Shaping a minibinder against a response regulator domain

An aspartate sits among the leucines and methionines of one target helix, placing a negative charge beside an otherwise greasy patch. It marks the binding site on a response regulatory domain-containing protein from Hyphomicrobiales, approached here by a helical minibinder of 65 residues. All structures and effects on binding described here are computed predictions, not laboratory measurements.

Target sequence: MAGANGKILIVEDDALIAMLLEDMLSELSYEVAGVAAGLEEALTLADSVVFDAAILDVSLAGRSSLPVAKLLDEKGKPYIFATGYGSLPDGMEESGKHVLGKPYQLHELETALAGLRINS

Starting binder sequence: MTRLEHYRDRFEKYERLLRDFLREYPDPGRIRSPAIAEEYEEIIAAFDFYARMIRETEREIAAAQ

Predicted complex (target, then binder):
Amino acid sequence: MAGANGKILIVEDDALIAMLLEDMLSELSYEVAGVAAGLEEALTLADSVVFDAAILDVSLAGRSSLPVAKLLDEKGKPYIFATGYGSLPDGMEESGKHVLGKPYQLHELETALAGLRINS
Amino acid sequence: MTRLEHYRDRFEKYERLLRDFLREYPDPGRIRSPAIAEEYEEIIAAFDFYARMIRETEREIAAAQ
């Protein structure tokens, strides 16, 4: 059944990467709750749509996604940081955070999402 | 649209994207910019994902016949 594993908010400024992520999530039986391409849209969707977890690109068109992460922390929503270049933003230590290195394969995404324990 | 048709459409999209990328960067091994190299690797990852999904779906269909 599609969406059986939860609803995922995607925050990714590259539309082609977002499309790939939607297809990967579908293969893993997740539903896409929404797709935000920029910081302002991400903050709006995080406040207005129903979702269980989020996947956040670290950078959104050169801007930090940290404000989105902060809002998700306030709402008690788990999330994965997707990072290129192998590092997190300043102040975002790996401790207590789920990180997924770009580019990632389907099984790596599956493992990262399972670690969030959405359906526990 | 069937799952196989969907993946074939996506594969064709990424095949065109890869072709366009290679027109600009004919030797990806010589790319110096980390951001452009990351773009290449992301295109390759997508291309590989859809190729794999097509093969797996085709095998499932063949096994059911």

That aspartate is the target's Asp23. In the starting model, it forms a salt bridge with binder Arg10 and hydrogen bonds with binder His6 and Tyr50. The binder's first helix runs past target Leu16, Met19, Asp23 and Glu27. Its second helix covers target Ile17, Leu20, Met24 and Leu106 and reaches the target loops carrying Tyr85, Lys102 and Pro103. Every mutation is made in the binder, and each mutant is compared with the parent sequence, meaning the best design up to that point.

Mutant 1. A35Y and A45F, both in the second helix, leave predicted affinity about the same. Binder Ala35 grazes target Tyr85, whereas the new tyrosine finds no lasting partner. Binder Phe45 reaches much further than alanine, lying against target Ile17, Leu20, Met24, Pro103 and Tyr104. However, binder Glu41 leaves target Pro103, binder Ala46 leaves target Leu20, and binder Glu42 loses its salt bridge to target Lys102 and ends up near the like-charged target Asp14. Gains and losses may cancel, and the parent sequence stays.

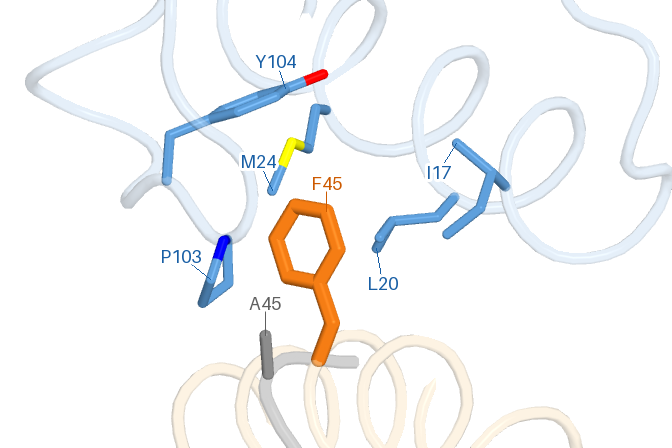
A45F with target Ile17, Leu20, Met24, Pro103 and Tyr104, showing the old side chain in gray, the new one in orange and target residues in blue. The close-ups each come from a single predicted structure, whose polar contacts are dashed; the text goes by what most predictions agree on, which may be fewer bonds.

Mutant 2. With A46Q, predicted affinity falls sharply. Binder Ala46, in the second helix, rests against target Leu20, and the glutamine mutant cannot be placed reliably on the target. A longer, polar side chain is probably hard to accommodate where a methyl group meets a leucine.

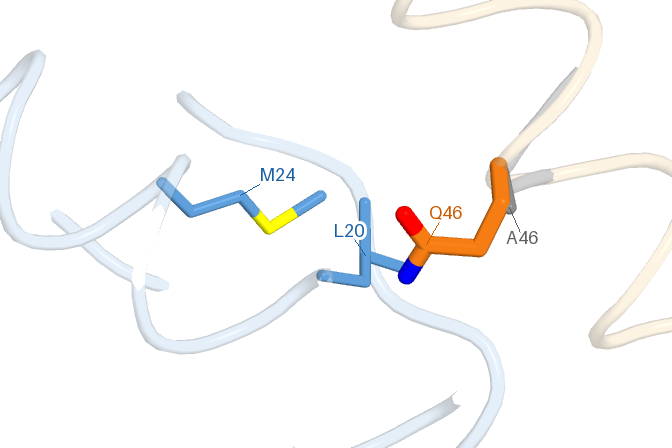
A46Q near target Leu20 and Met24, with the mutant laid onto the parent's pose.

Mutant 3. The A45K mutant is predicted to bind far more weakly. Binder Ala45 only brushes target Pro103, yet lysine here leaves no dependable model of the complex. Since phenylalanine is tolerated in mutant 1, the likely problem is charge near a hydrophobic surface more than size.

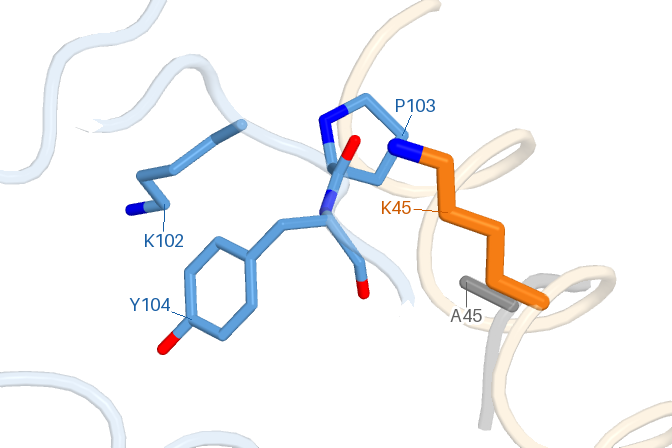
A45K superimposed on the parent's pose, beside target Lys102, Pro103 and Tyr104.

Mutant 4. R10L, in the first helix, brings a large fall in predicted affinity. Binder Arg10 lies along target Met19 and pairs its charged tip with target Asp23. Leucine offers hydrocarbon but no charge, which may explain why the mutant has no well-defined position on the target.

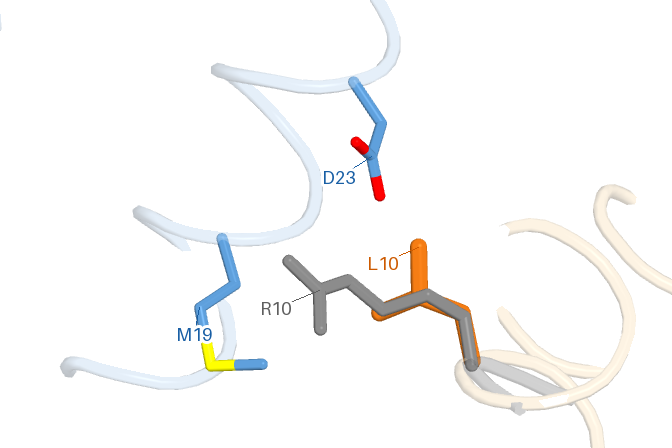
R10L with target Met19 and Asp23, the mutant overlaid on the parent's pose.

Mutant 5. H6F and E38L together are predicted to make binding much weaker. In the parent sequence, His6 of the first helix touches and hydrogen bonds to target Asp23, while Glu38 of the second skims target Gly84, Tyr85 and Lys102. Phenylalanine cannot supply that hydrogen bond, but the mutant's placement is uncertain, and this pair alone cannot show which mutation is responsible.

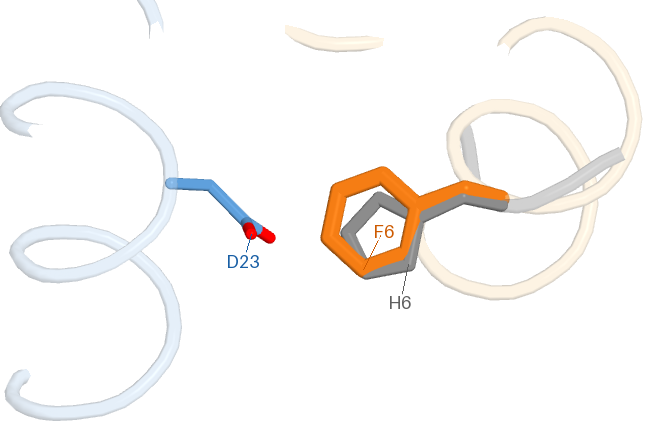
H6F beside target Asp23, with the mutant laid onto the parent's pose.

Mutant 6. Pairing H6Y with E38L also makes predicted affinity fall steeply. Tyrosine could in principle hydrogen bond to target Asp23 as binder His6 does, but again no trustworthy complex emerges. Adding a hydroxyl to the ring does not rescue the combination.

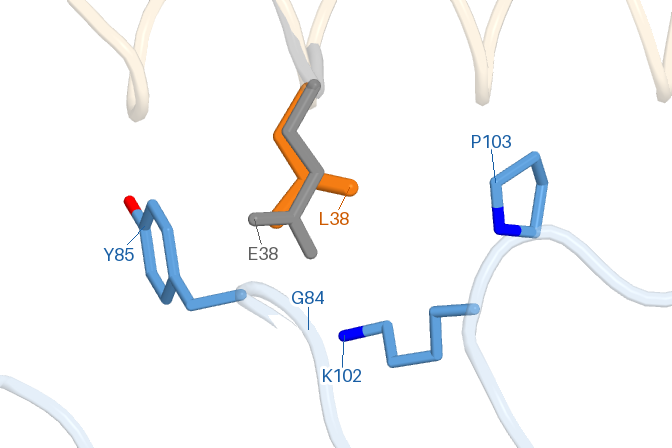
E38L superimposed on the parent's pose, among target Gly84, Tyr85, Lys102 and Pro103.

Mutant 7. E42S leaves predicted affinity essentially level. Binder Glu42, in the second helix, leans on target Ile17 and forms a salt bridge with target Lys102, whereas serine just reaches target Pro103. That bridge seems to contribute little overall, as is common when water competes for charged groups. The mutation is not kept.

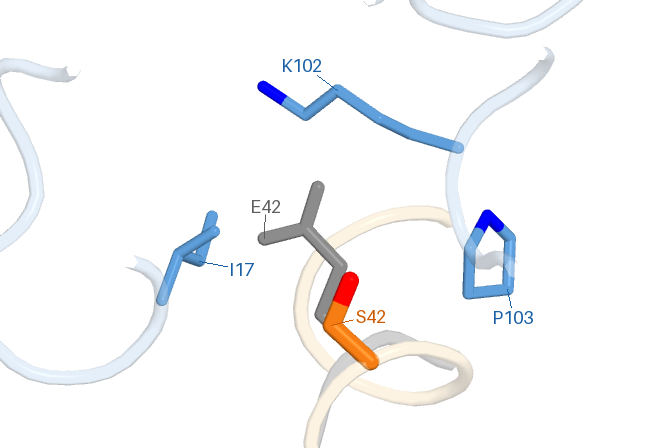
E42S with target Ile17, Lys102 and Pro103.

Mutant 8. With H6M and L17F, both in the first helix, the design is predicted to bind about as tightly as before. Binder Met6 gives up the hydrogen bond and only glances off target Asp23, while binder Phe17 meets target Leu16 as leucine does. The histidine's hydrogen bond therefore appears dispensable, at least in this pairing. The parent sequence is unchanged.

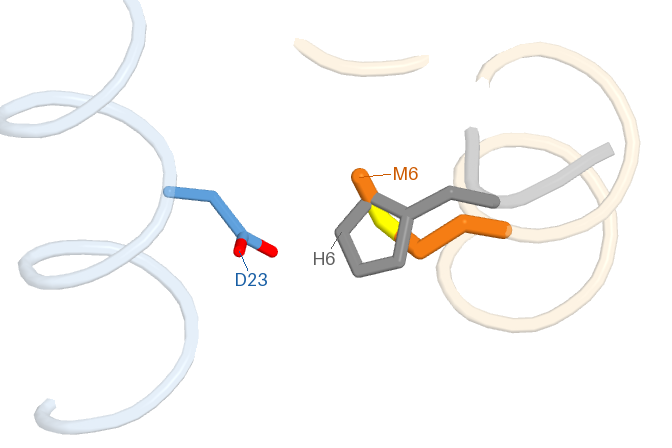
H6M next to target Asp23.

Mutant 9. With E38L alone, predicted affinity rises, and this mutant becomes the parent sequence. Where glutamate makes only passing contact with the target loops, binder Leu38 settles against target Lys102. Lysine has a long hydrocarbon stem, so a nonpolar neighbor can plausibly suit it better than a poorly placed opposite charge. The result also points to the aromatic replacements for binder His6 as the likely trouble in mutants 5 and 6.

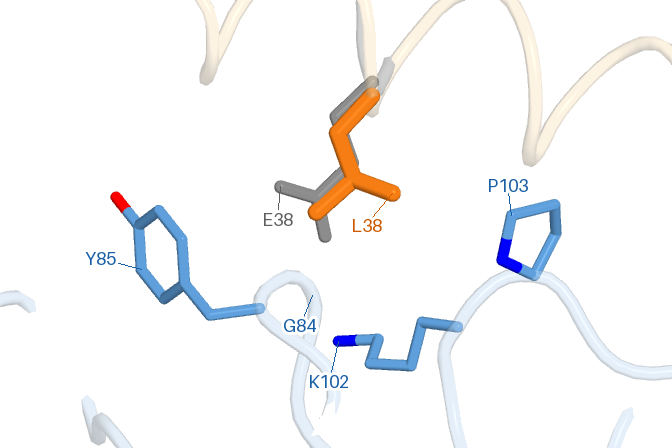
E38L with target Gly84, Tyr85, Lys102 and Pro103.

Mutant 10. M53N is predicted to weaken binding greatly. Binder Met53, in the second helix, lies against target Glu27, which the shorter asparagine hardly reaches. Elsewhere, binder Lys13 loses target Met19, while binder Tyr7 and Phe49 gain contact with target Asp23 and Glu27, respectively. Those additions apparently cannot replace methionine's long nonpolar chain.

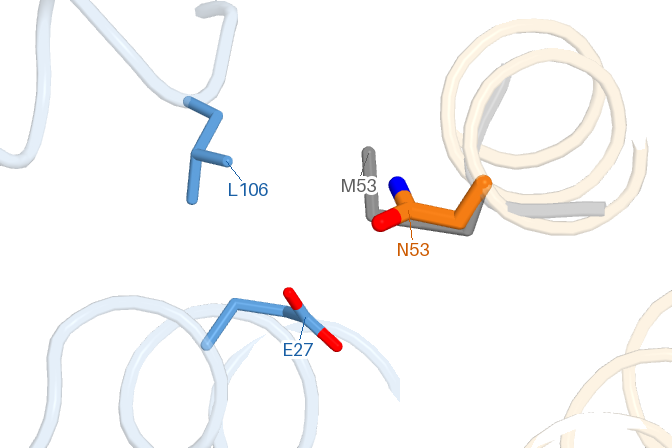
M53N near target Glu27 and Leu106.

Mutant 11. R10L, now made alongside the inherited Leu38, again sends predicted affinity far down. The binder adopts a different pose, in which its Leu10 meets target Leu16 and Leu20 in place of arginine's partners, target Met19 and Asp23. This suggests that arginine helps hold the binder in register, and that new hydrophobic contacts do not make up for it.

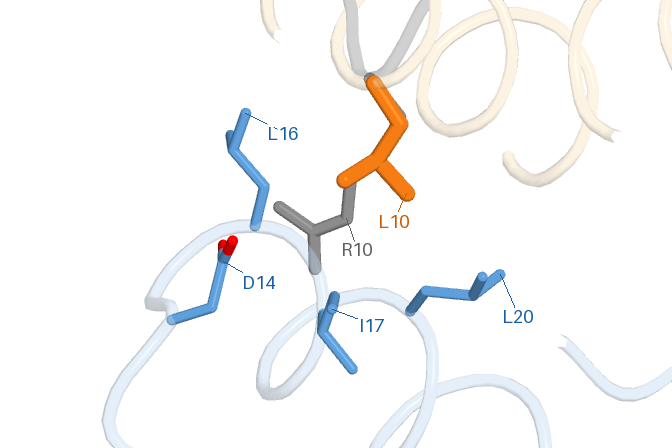
R10L with target Asp14, Leu16, Ile17 and Leu20, the old binder laid onto the new pose.

Mutant 12. The mutant carrying H6K and E42V is predicted to bind more weakly. Binder Lys6 forms a salt bridge with target Asp23 in place of histidine's hydrogen bond and packing. Binder Val42 touches target Ile17 and Pro103 but cannot pair with target Lys102. Binder Tyr7 also gains contact with target Asp23, and binder Ala45 with target Pro103. These reasonable-looking contacts do not explain the fall, and neither mutation can be singled out.

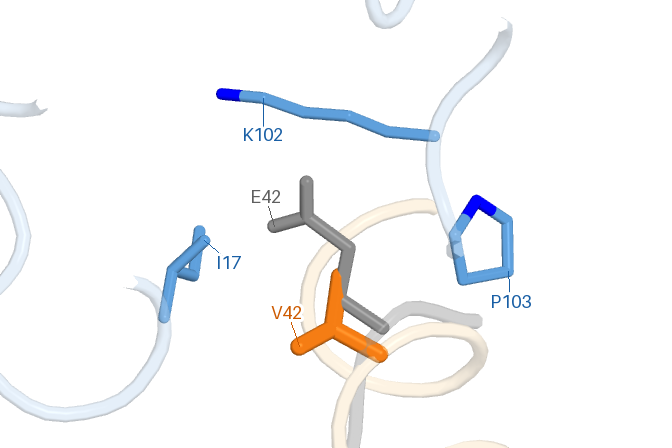
E42V among target Ile17, Lys102 and Pro103.

Mutant 13. Predicted affinity falls with A46I. Isoleucine keeps alanine's contact with target Leu20, and binder Tyr7 gains one with target Asp23, but binder Glu42 comes away from target Ile17. Taken with the glutamine of mutant 2, this suggests that space at binder position 46 is tight even for a hydrophobic residue.

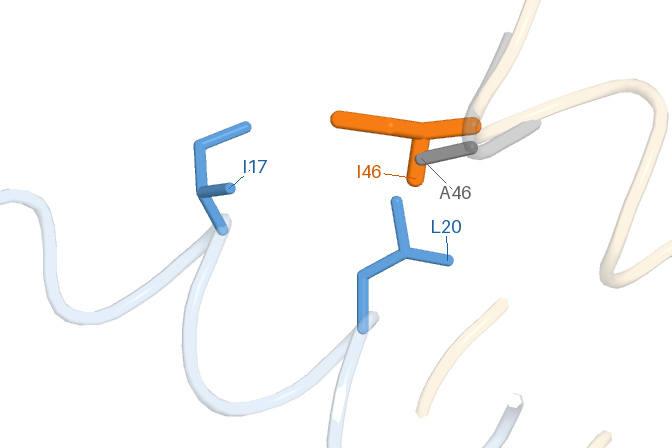
A46I beside target Ile17 and Leu20.

Mutant 14. With L17A and F47L, the design is predicted to bind more tightly, and both mutations join the parent sequence. Binder Ala17 retains only a trace of leucine's contact with target Leu16, and binder position 47, in the second helix, has no persistent target contact before or after. Meanwhile, binder Leu38 gains contact with target Gly84. Smaller side chains may let the helices seat differently, but the contacts give no clear explanation, and the credit belongs to the pair.

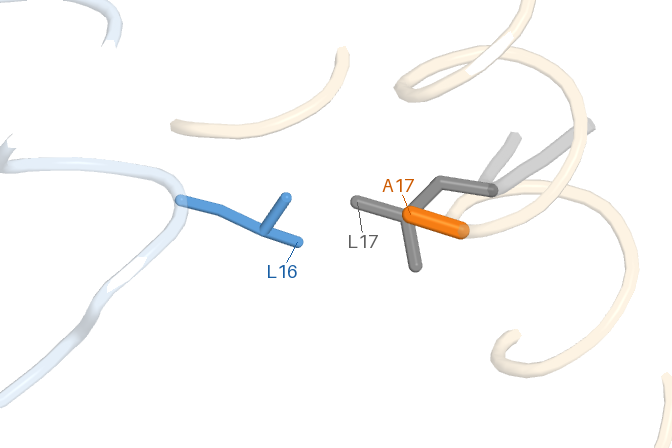
L17A next to target Leu16.

Mutant 15. Y14Q with Y50K produces a steep fall in predicted affinity. Binder Tyr14, in the first helix, touches target Leu16 and hydrogen bonds to the target backbone at Leu16 and Leu20. Binder Tyr50, in the second, lies over target Leu20 and Asp23 and hydrogen bonds to the aspartate. The mutant has no reliable placement, perhaps because flexible polar chains cover this surface poorly compared with rings.

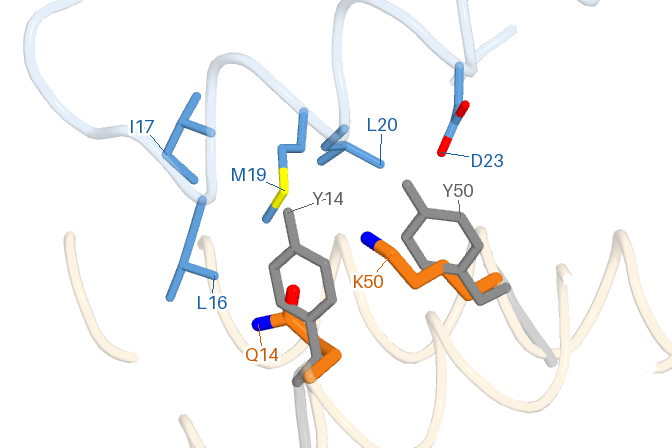
Y50K and Y14Q overlaid on the parent's pose, with target Leu16, Ile17, Met19, Leu20 and Asp23.

Mutant 16. Combining L38V with Y50K is likewise predicted to weaken binding severely, and the bound arrangement is uncertain. Valine has less reach than binder Leu38 toward target Gly84 and Lys102, and lysine removes the ring covering target Leu20. Y50K is the shared suspect in this mutant and the previous one, despite offering a positive charge near target Asp23, but neither isolates it.

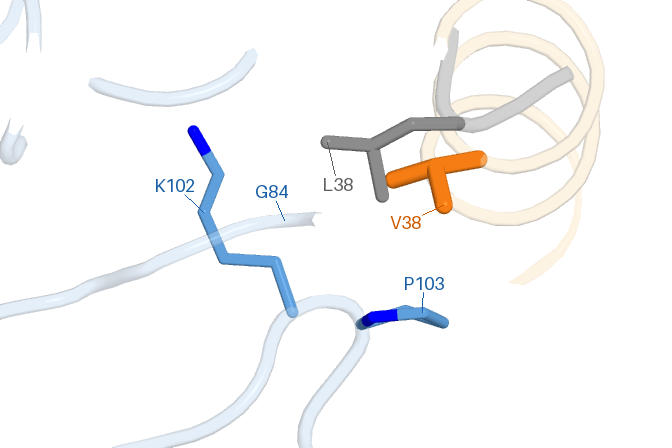
L38V with target Gly84, Lys102 and Pro103.

Mutant 17. With Y14F, predicted affinity rises, and the mutation is kept. Removing the hydroxyl ends the hydrogen bonds to the target backbone, and the ring now rests on target Leu20 as well as Leu16. Backbone groups within a helix generally have hydrogen bond partners already, so the hydroxyl probably earns less there than it costs to bury.

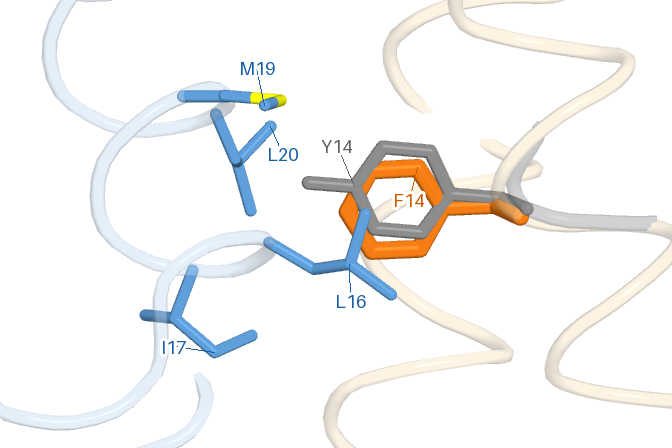
Y14F with target Leu16, Ile17, Met19 and Leu20.

Mutant 17 is the best design of the series. It carries Y14F, L17A, E38L and F47L, and is predicted to bind far more tightly than the starting design, with a confidently modelled interface.

Final binder sequence: MTRLEHYRDRFEKFERALRDFLREYPDPGRIRSPAIALEYEEIIAALDFYARMIRETEREIAAAQ

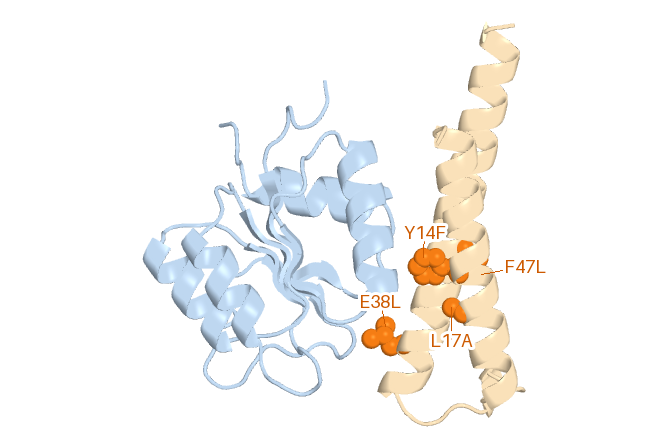
The whole final complex, with the target in pale blue, the binder in pale orange and the side chains that differ from the start as orange spheres.

The predictions favor a binder that covers the target's hydrophobic patch while giving its Asp23 polar partners. On the binder, that means arginine at 10 for the salt bridge and probably tyrosine at 50 for both packing and a hydrogen bond. Histidine suits position 6, although methionine seems tolerated. Nonpolar side chains are favored nearby: phenylalanine at 14 against target Leu16 and Leu20, a small alanine at 46 against target Leu20, methionine at 53 along target Glu27, and leucine at 38 against target Gly84, Tyr85 and Lys102. Binder Ala17 and Leu47 are favored as a pair. Binder Phe49 spans target Leu20, Asp23, Met24 and Leu106, and binder Arg3 and Tyr7 make polar contacts with target Glu27, though no mutant tests their importance.

The predictions disfavor leucine at binder position 10, larger residues at 46, lysine at 45 and a short polar residue at 53, and probably also phenylalanine or tyrosine at 6 and lysine at 50. Matching a target charge is not enough by itself: the salt bridge from binder Glu42 appears optional, and good nonpolar fit around the Arg10 anchor appears to count for more.